The target was an ASCH domain-containing protein, represented here by a sequence that may cover only one of its domains.

Target sequence: MVAFNFAPEFAGPVERRVKRTTIRQTRRAKVGDRIQLYTGQRTAECRKLTEDDPACTRVTYIAIRASGITLGNVEGLPRNRDEFARLDGFEDYAAMLNWFQQRYGASEFVGYLHQWEWQE

Its binding site lay across a set of strands and the neighbouring loops and helix. The starting design, a 73-residue minibinder, met this surface with two helices and an N-terminal loop.

Starting binder sequence: NNDELEEGSPPAEQRRAYRRMLRELRAHLRRLQRAYARARREGSAAAAEIAEEIEQTQELIEATQRMRDLANQ

The two are predicted to dock like this:
């Protein structure tokens, strides 16, 4: 059982089940793990974002660079870096790249892309 | 999503994460190189796809090394 916490600006898209990815510096899950989705952990605003816990469907390496996205085990996701960034909760790829640069203080970011799906 | 990467991700924890990632990536690269050599010997069409994956894995290793080096600053 794995938990992910999301900043307020990302919580809505996760709650609406539009955002189904998160990028973290460490491998937090493996395929098949159930994922608990939260916002506001360690605050009075702490709440679970979905009643159903989804399952992890993909974990792969990702580099976020000015030249674009590199994925370690890629078959076709994403189609387009701006589309990928929007699905991850950003306005476009430039906004995504800038967010990671500002947060981590480096020109590029390397980590793990985690993806999940709900059973409908 | 990304606001909560790691509570307490000080430089030392970042360095540890990058070293672990490098170990994983290098092990993966070795497996790909062995698969590539086999595909080449057998004349398999898979050789081109494996070569592409090798190139992507090498790029990830280089990027991860740079991130580790910055975390050592």
């Amino acid at each position: 059982m794995v938990a992910f916490n999301f900043a307020p600006e990302f919580a809505g898209p996760v709650e609406r089940r539009v955002k189904r990815t998160t990028i973290r510096q460490t491998r937090r899950a493996k395929v098949g793990d159930r994922i608990q989705l939260y916002t506001g952990q360690r605050t009075a605003e702490c709440r679970k974002l979905t009643e159903d816990d989804p399952a992890c469907t993909r974990v792969t390496y990702i580099a976020i660079r000015a030249s674009g996205i590199t994925l370690g085990n890629v078959e076709g996701l994403p189609r387009n870096r701006d589309e990928f960034a929007r699905l991850d909760g950003f306005e476009d790829y430039a906004a995504m790249l800038n967010w990671f640069q500002q947060r981590y203080g480096a020109s590029e970011f390397v980590g793990y892309l985690h993806q999940w799906e709900w059973q409908e | 999503n990304n606001d909560e990467l790691e509570e307490g991700s000080p430089p030392a924890e970042q360095r540890r994460a990058y070293r672990r990632m490098l170990r994983e990536l290098r092990a993966h690269l070795r497996r790909l190189q062995r698969a590539y050599a086999r595909a080449r010997r057998e004349g398999s069409a898979a050789a081109a796809e494996i070569a592409e994956e090798i190139e992507q894995t090498q790029e990830l290793i280089e990027a991860t090394q740079r991130m580790r080096d910055l975390a050592n600053q």

On the target, Y61, A63, V110 and Y112 offered a largely nonpolar surface, bordered by the charged R27, R65 and E108, while N5, R24, Q25 and R103 belonged to a more polar region. All structures and binding effects described here were predicted by models, and experiments might show otherwise. Each variant was made from, and compared with, the best design at that point, termed the incumbent.

## Variant 1: M21W

The M21W variant seemed, by prediction, to bind the target far less strongly than the incumbent. M21, in the binder's first helix, had nestled against target Y61, V110, G111 and Y112, whereas the tryptophan variant could not be placed reliably. The rigid indole was probably too large for a space that suited flexible methionine.

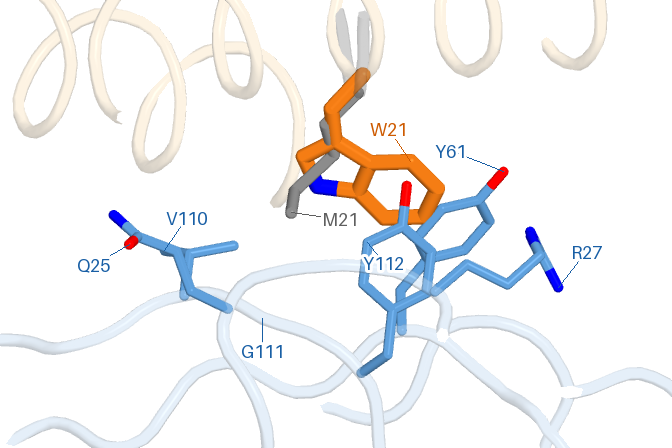
M21W overlaid on the earlier pose, with the old side chain gray, the new one orange and target residues, including Y61, V110 and Y112, blue. Here and below, any dashes link polar atoms that lie close in one sampled model; the text follows the consensus of the predictions, so the two can differ.

## Variant 2: N1Q

At the binder's N-terminus, N1Q left predicted binding essentially as it was. N1 had lain against target K19 and hydrogen-bonded with T22, R24 and D88; glutamine only grazed Q41 and R42. Binder Y18 also lost its bond to target Q25, while the backbone of binder E6 gained one to target R103. The original terminal contacts thus appeared dispensable.

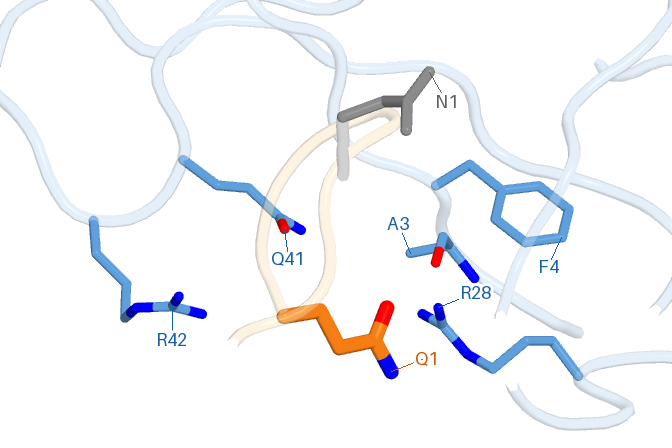
N1Q in the new pose, near target R28, Q41 and R42.

## Variant 3: L5W

When L5W was examined, modelled binding was largely unaffected. Leucine in the binder's loop had only brushed target R103, and tryptophan formed a backbone hydrogen bond to it. Such a bond needs no indole, which may explain why the extra bulk brought nothing.

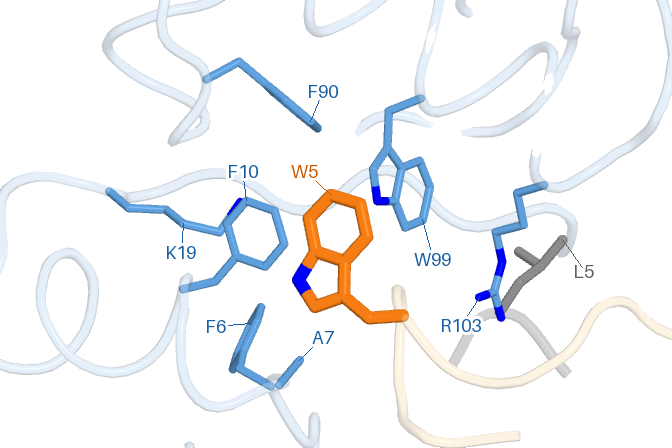
L5W in the new pose, near target F6, W99 and R103.

## Variant 4: Y18T

In silico, the Y18T variant's affinity was on par with the incumbent's. Shortening this first-helix side chain removed its hydrogen bond to target Q25, suggesting that the bond contributed little. In the second helix, binder L70 gained contact with target A106 as binder M67 lost contact with target E108.

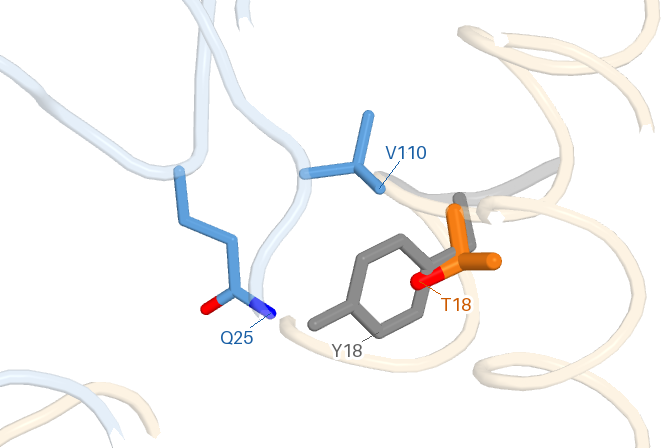
Y18T beside target Q25 and V110.

## Variant 5: L5Q

The L5Q variant was predicted to bind about as strongly as the incumbent. Leucine's marginal contact with target R103 gave way to no persistent contact at all. Together with L5W, this implied that the side chain mattered little in this arrangement of the loop.

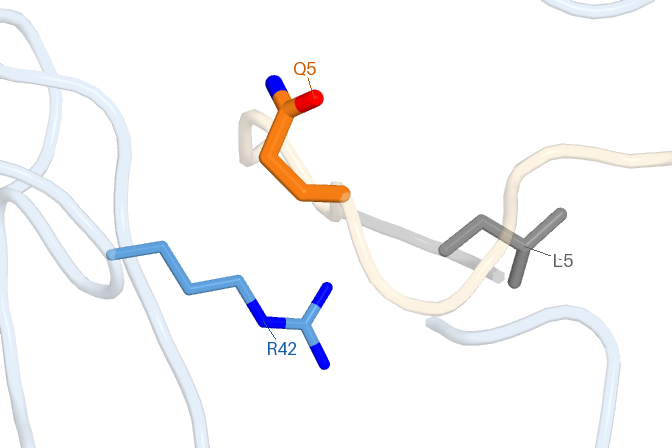
L5Q in the new pose, with target R42.

## Variant 6: E6K

A charge reversal in the binder's loop, E6K, left computed binding much the same. Glutamate had been only loosely associated with target R28. Lysine bonded through its backbone to target R103, which also gained a salt bridge from binder E7, but these additions brought no evident benefit.

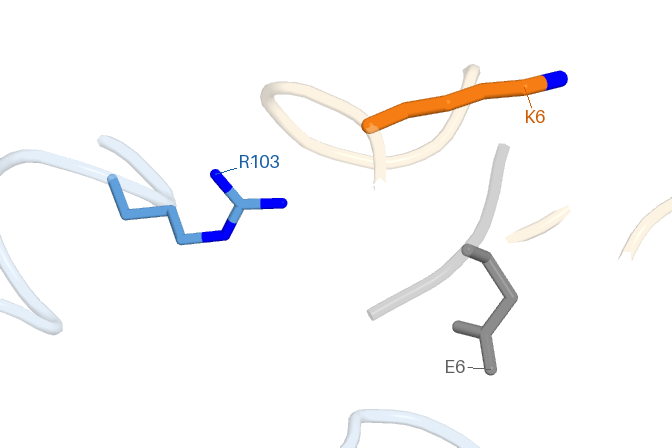
E6K in the new pose, with target R103.

## Variant 7: S9A+E59V+R66M

With S9A+E59V+R66M, predicted binding was diminished. In the binder's second helix, E59 had formed a salt bridge with target R65, and R66 with target E108, despite lying near the like-charged R65. Loop residue S9 had scarcely reached target Q25. No dependable pose emerged for the variant. Losing the salt bridges was a plausible cause, although the edits were not tested separately.

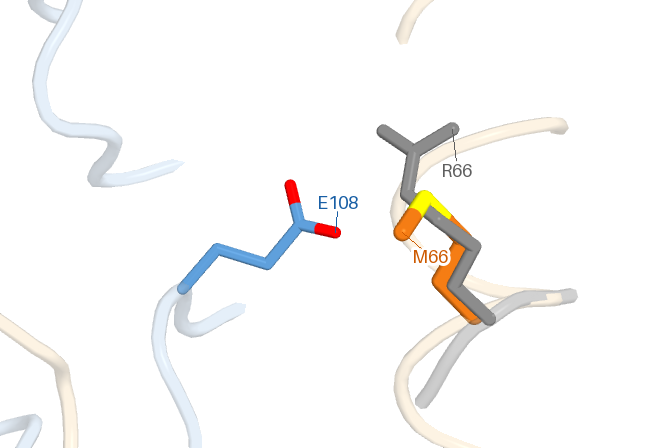
R66M overlaid on the earlier pose, beside target E108.

## Variant 8: E4R

The computed affinity of the E4R variant roughly matched the incumbent's. E4 in the binder's loop had rested against target N5 and hydrogen-bonded to it, whereas arginine merely skimmed target R24. The contact with N5 apparently added little at this stage.

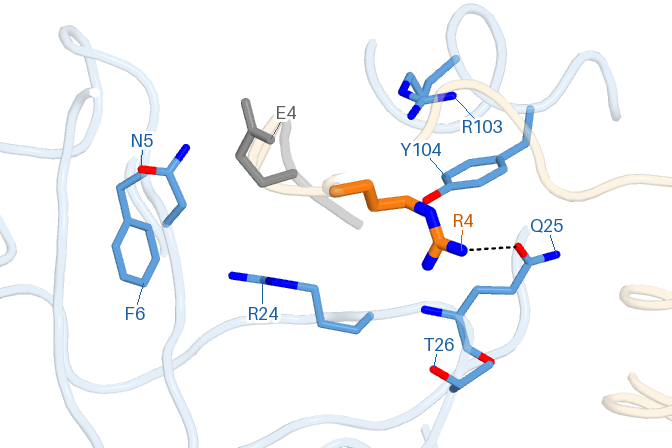
E4R among target N5, R24 and R103.

## Variant 9: L25K+E53R+L60K

In the model, L25K+E53R+L60K appeared to bind far less strongly than the incumbent. Binder L25 and L60, on different helices, had both leaned on target Y61, with L60 also covering I62, A63 and T70. Binder E53 had hardly met target G72. The variant had no reliable placement, probably because charged lysines are costly to bury where leucines had packed, though no single edit could be blamed.

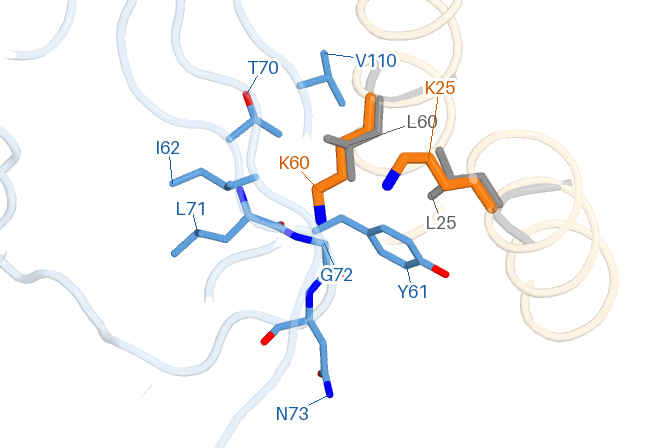
L25K and L60K overlaid on the earlier pose, near target Y61, I62 and T70.

## Variant 10: D3M+E6L+M21F

The hydrophobic replacements D3M+E6L+M21F greatly weakened predicted binding. Binder D3 had contacted target A7 and formed a salt bridge with R103, while binder E6 had been peripheral. The variant could not be positioned with confidence. As with M21W, an aromatic ring may have fitted poorly between target Y61 and V110, but the loop edits could also have contributed.

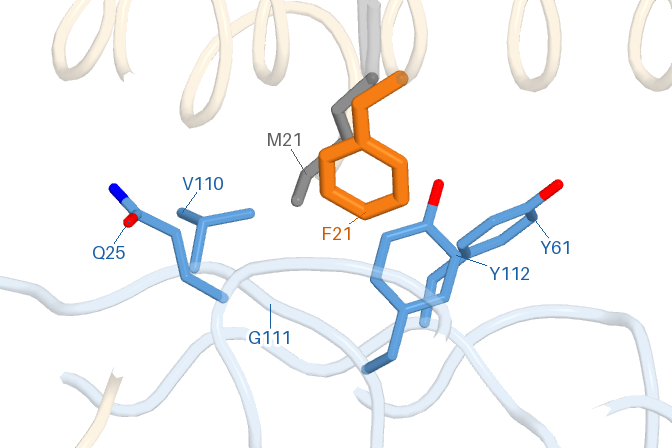
M21F among target Y61, V110, G111 and Y112.

## Variant 11: T64W

When T64W was tested, modelled binding was reduced. T64, in the binder's second helix, had made only glancing contact with target V110, and tryptophan yielded no trustworthy pose. A light contact did not necessarily mean free space: there was probably too little room for an indole.

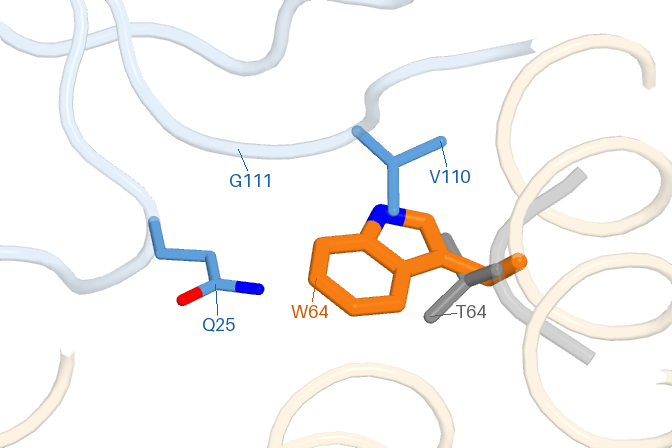
T64W near target Q25, V110 and G111.

## Variant 12: Q56I

In silico, the Q56I variant's affinity improved over the incumbent's, and the edit was carried forward. Glutamine in the binder's second helix had only skirted target T70 and L71, whereas isoleucine settled against G72. A branched, nonpolar side chain may have covered the backbone exposed at this glycine more effectively. Binder E6 also gained a backbone bond to target R103, but that bond had accompanied N1Q without benefit.

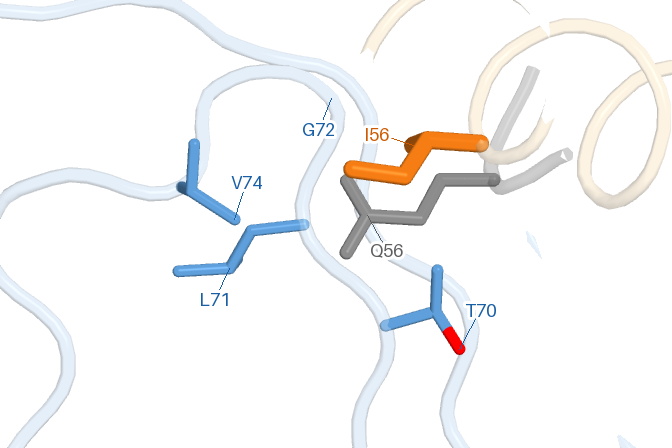
Q56I beside target T70, L71 and G72.

## Variant 13: E7A+M21F+R66E

The E7A+M21F+R66E variant was expected to bind far less strongly than the new incumbent. Binder E7 had been at the fringe of target R103, but M21 had been closely packed and R66 paired with target E108. No credible pose was obtained. Phenylalanine may again have crowded the methionine site, and glutamate may have repelled E108, but these effects could not be separated.

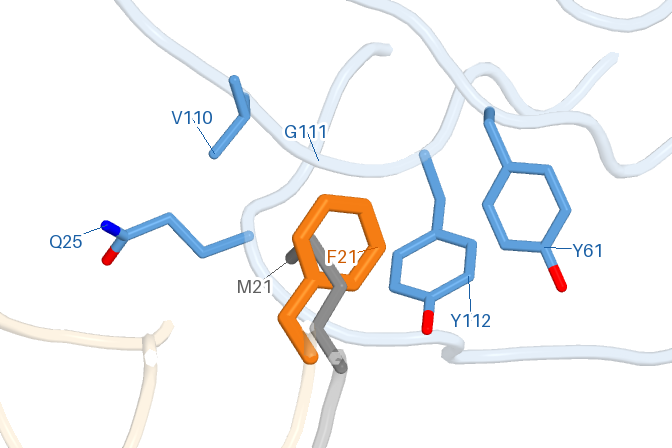
M21F with target Q25, Y61, V110 and Y112.

## Variant 14: A63V

A small enlargement in the binder's second helix, A63V, strengthened predicted binding and was retained alongside Q56I. Alanine had barely reached target E108 and V110; valine packed against both, and against R65 and the target's own A63. Its added methyl groups probably filled a shallow gap.

Nearby, binder Y18 and T64 gained contact with target V110, and binder L60 with target I62. Binder E6 lost its bond to target R103, and binder M67 its contact with target F109.

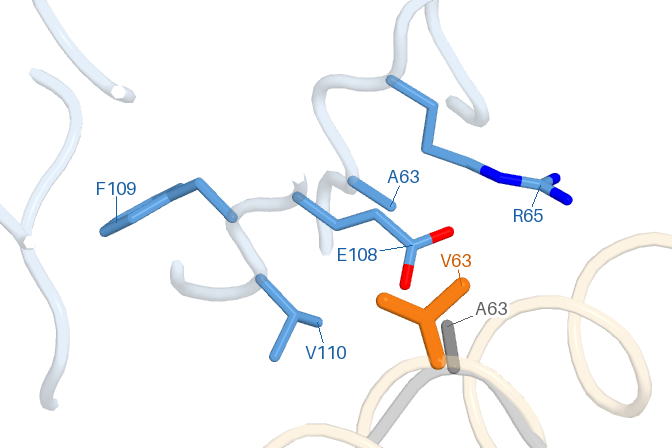
Binder edit A63V among target A63, R65, E108 and V110.

## Variant 15: E6G+G8P+S9L

With E6G+G8P+S9L, modelled binding was greatly enhanced, and all three loop edits passed into the incumbent. Beforehand, binder E6 had formed a salt bridge with target R42, while G8 and S9 had made no lasting contact. Afterwards, G6 bonded through its backbone to target R103, P8 lay against target Y104, and L9 both packed against target Q25 and made a backbone bond to it.

The pose shifted, and binder D3 gained packing and a backbone bond with target R24, plus a bond to the backbone of Q25. Glycine's freedom to turn, proline's rigidity and leucine's nonpolar surface may together have seated the loop better, although their individual shares were unknown.

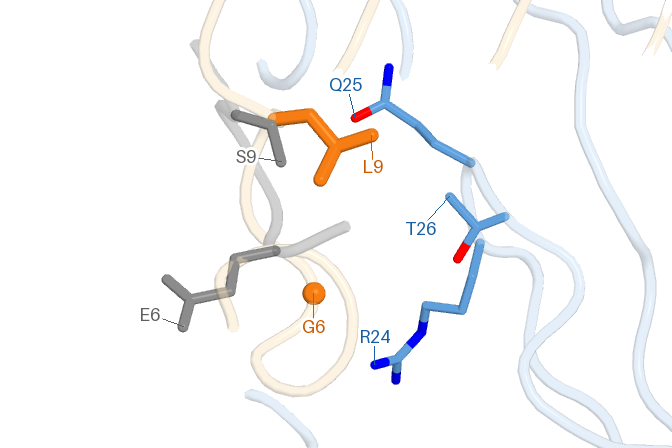
E6G and S9L in the new pose, near target R24, Q25 and T26.

## Variant 16: D3A+L9Y+L60I

The computed affinity of D3A+L9Y+L60I declined relative to the incumbent's. Binder D3 had hydrogen-bonded with target R24, Q25 and T26 and lain against R28; alanine only grazed N5, W99 and R103. Binder E4 also lost its backbone bonds to target N5 and R24 and its contact with A3.

At binder position 9, tyrosine exchanged the backbone bond to target Q25 for packing and a hydrogen bond with T26, while I60 kept leucine's partners. New contacts from binder N2 to target F6, and binder P8 to target R103, evidently did not compensate. Disruption around D3 was the likeliest explanation, though that edit was not isolated.

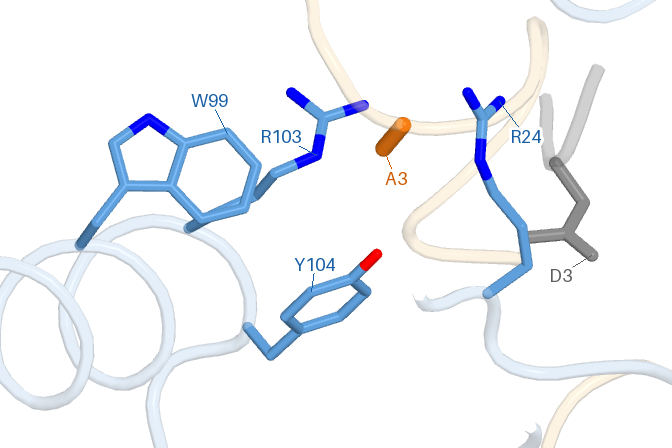
D3A in the new pose, near target R24, W99 and R103.

## The resulting design and the target's preferences

The best design overall carried E6G+G8P+S9L+Q56I+A63V. It was predicted to bind far better than the start, with a confidently modelled interface.

Final binder sequence: NNDELGEPLPPAEQRRAYRRMLRELRAHLRRLQRAYARARREGSAAAAEIAEEIEITQELIEVTQRMRDLANQ

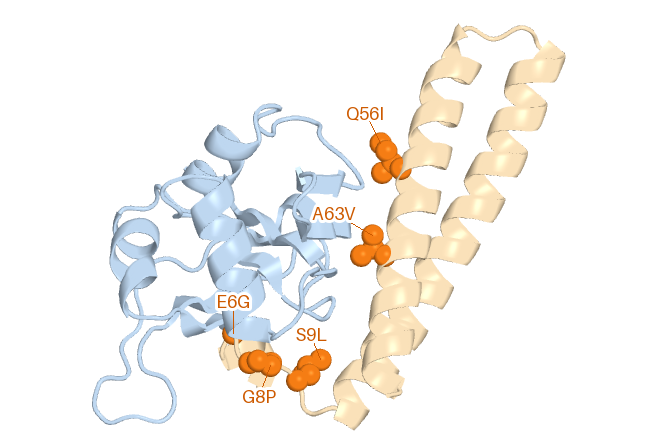
The final complex, with the target pale blue, the binder pale orange and side chains that differ from the start shown as orange spheres.

The predictions favored moderately sized nonpolar side chains over the target's strands: binder M21, L25 and L60 around target Y61, with V63 and M67 toward target E108. They also favored isoleucine at binder position 56, although its contact with target G72 was not evident in the final pose. Around this core, binder E24, E59 and R66 complemented the charges of target R27, R65 and E108, respectively; none was tested alone.

In the binder's loop, the favored combination was G6, P8 and L9, with D3 and E4 supplying hydrogen bonds around target N5 and R24 to T26. Single edits to the earlier loop had made little difference. The predictions argued against tryptophan at binder positions 21 and 64. With less certainty, because the edits came in groups, they also argued against phenylalanine at 21, lysine at 25 and 60, removal of the flanking salt bridges, and loss of aspartate at 3.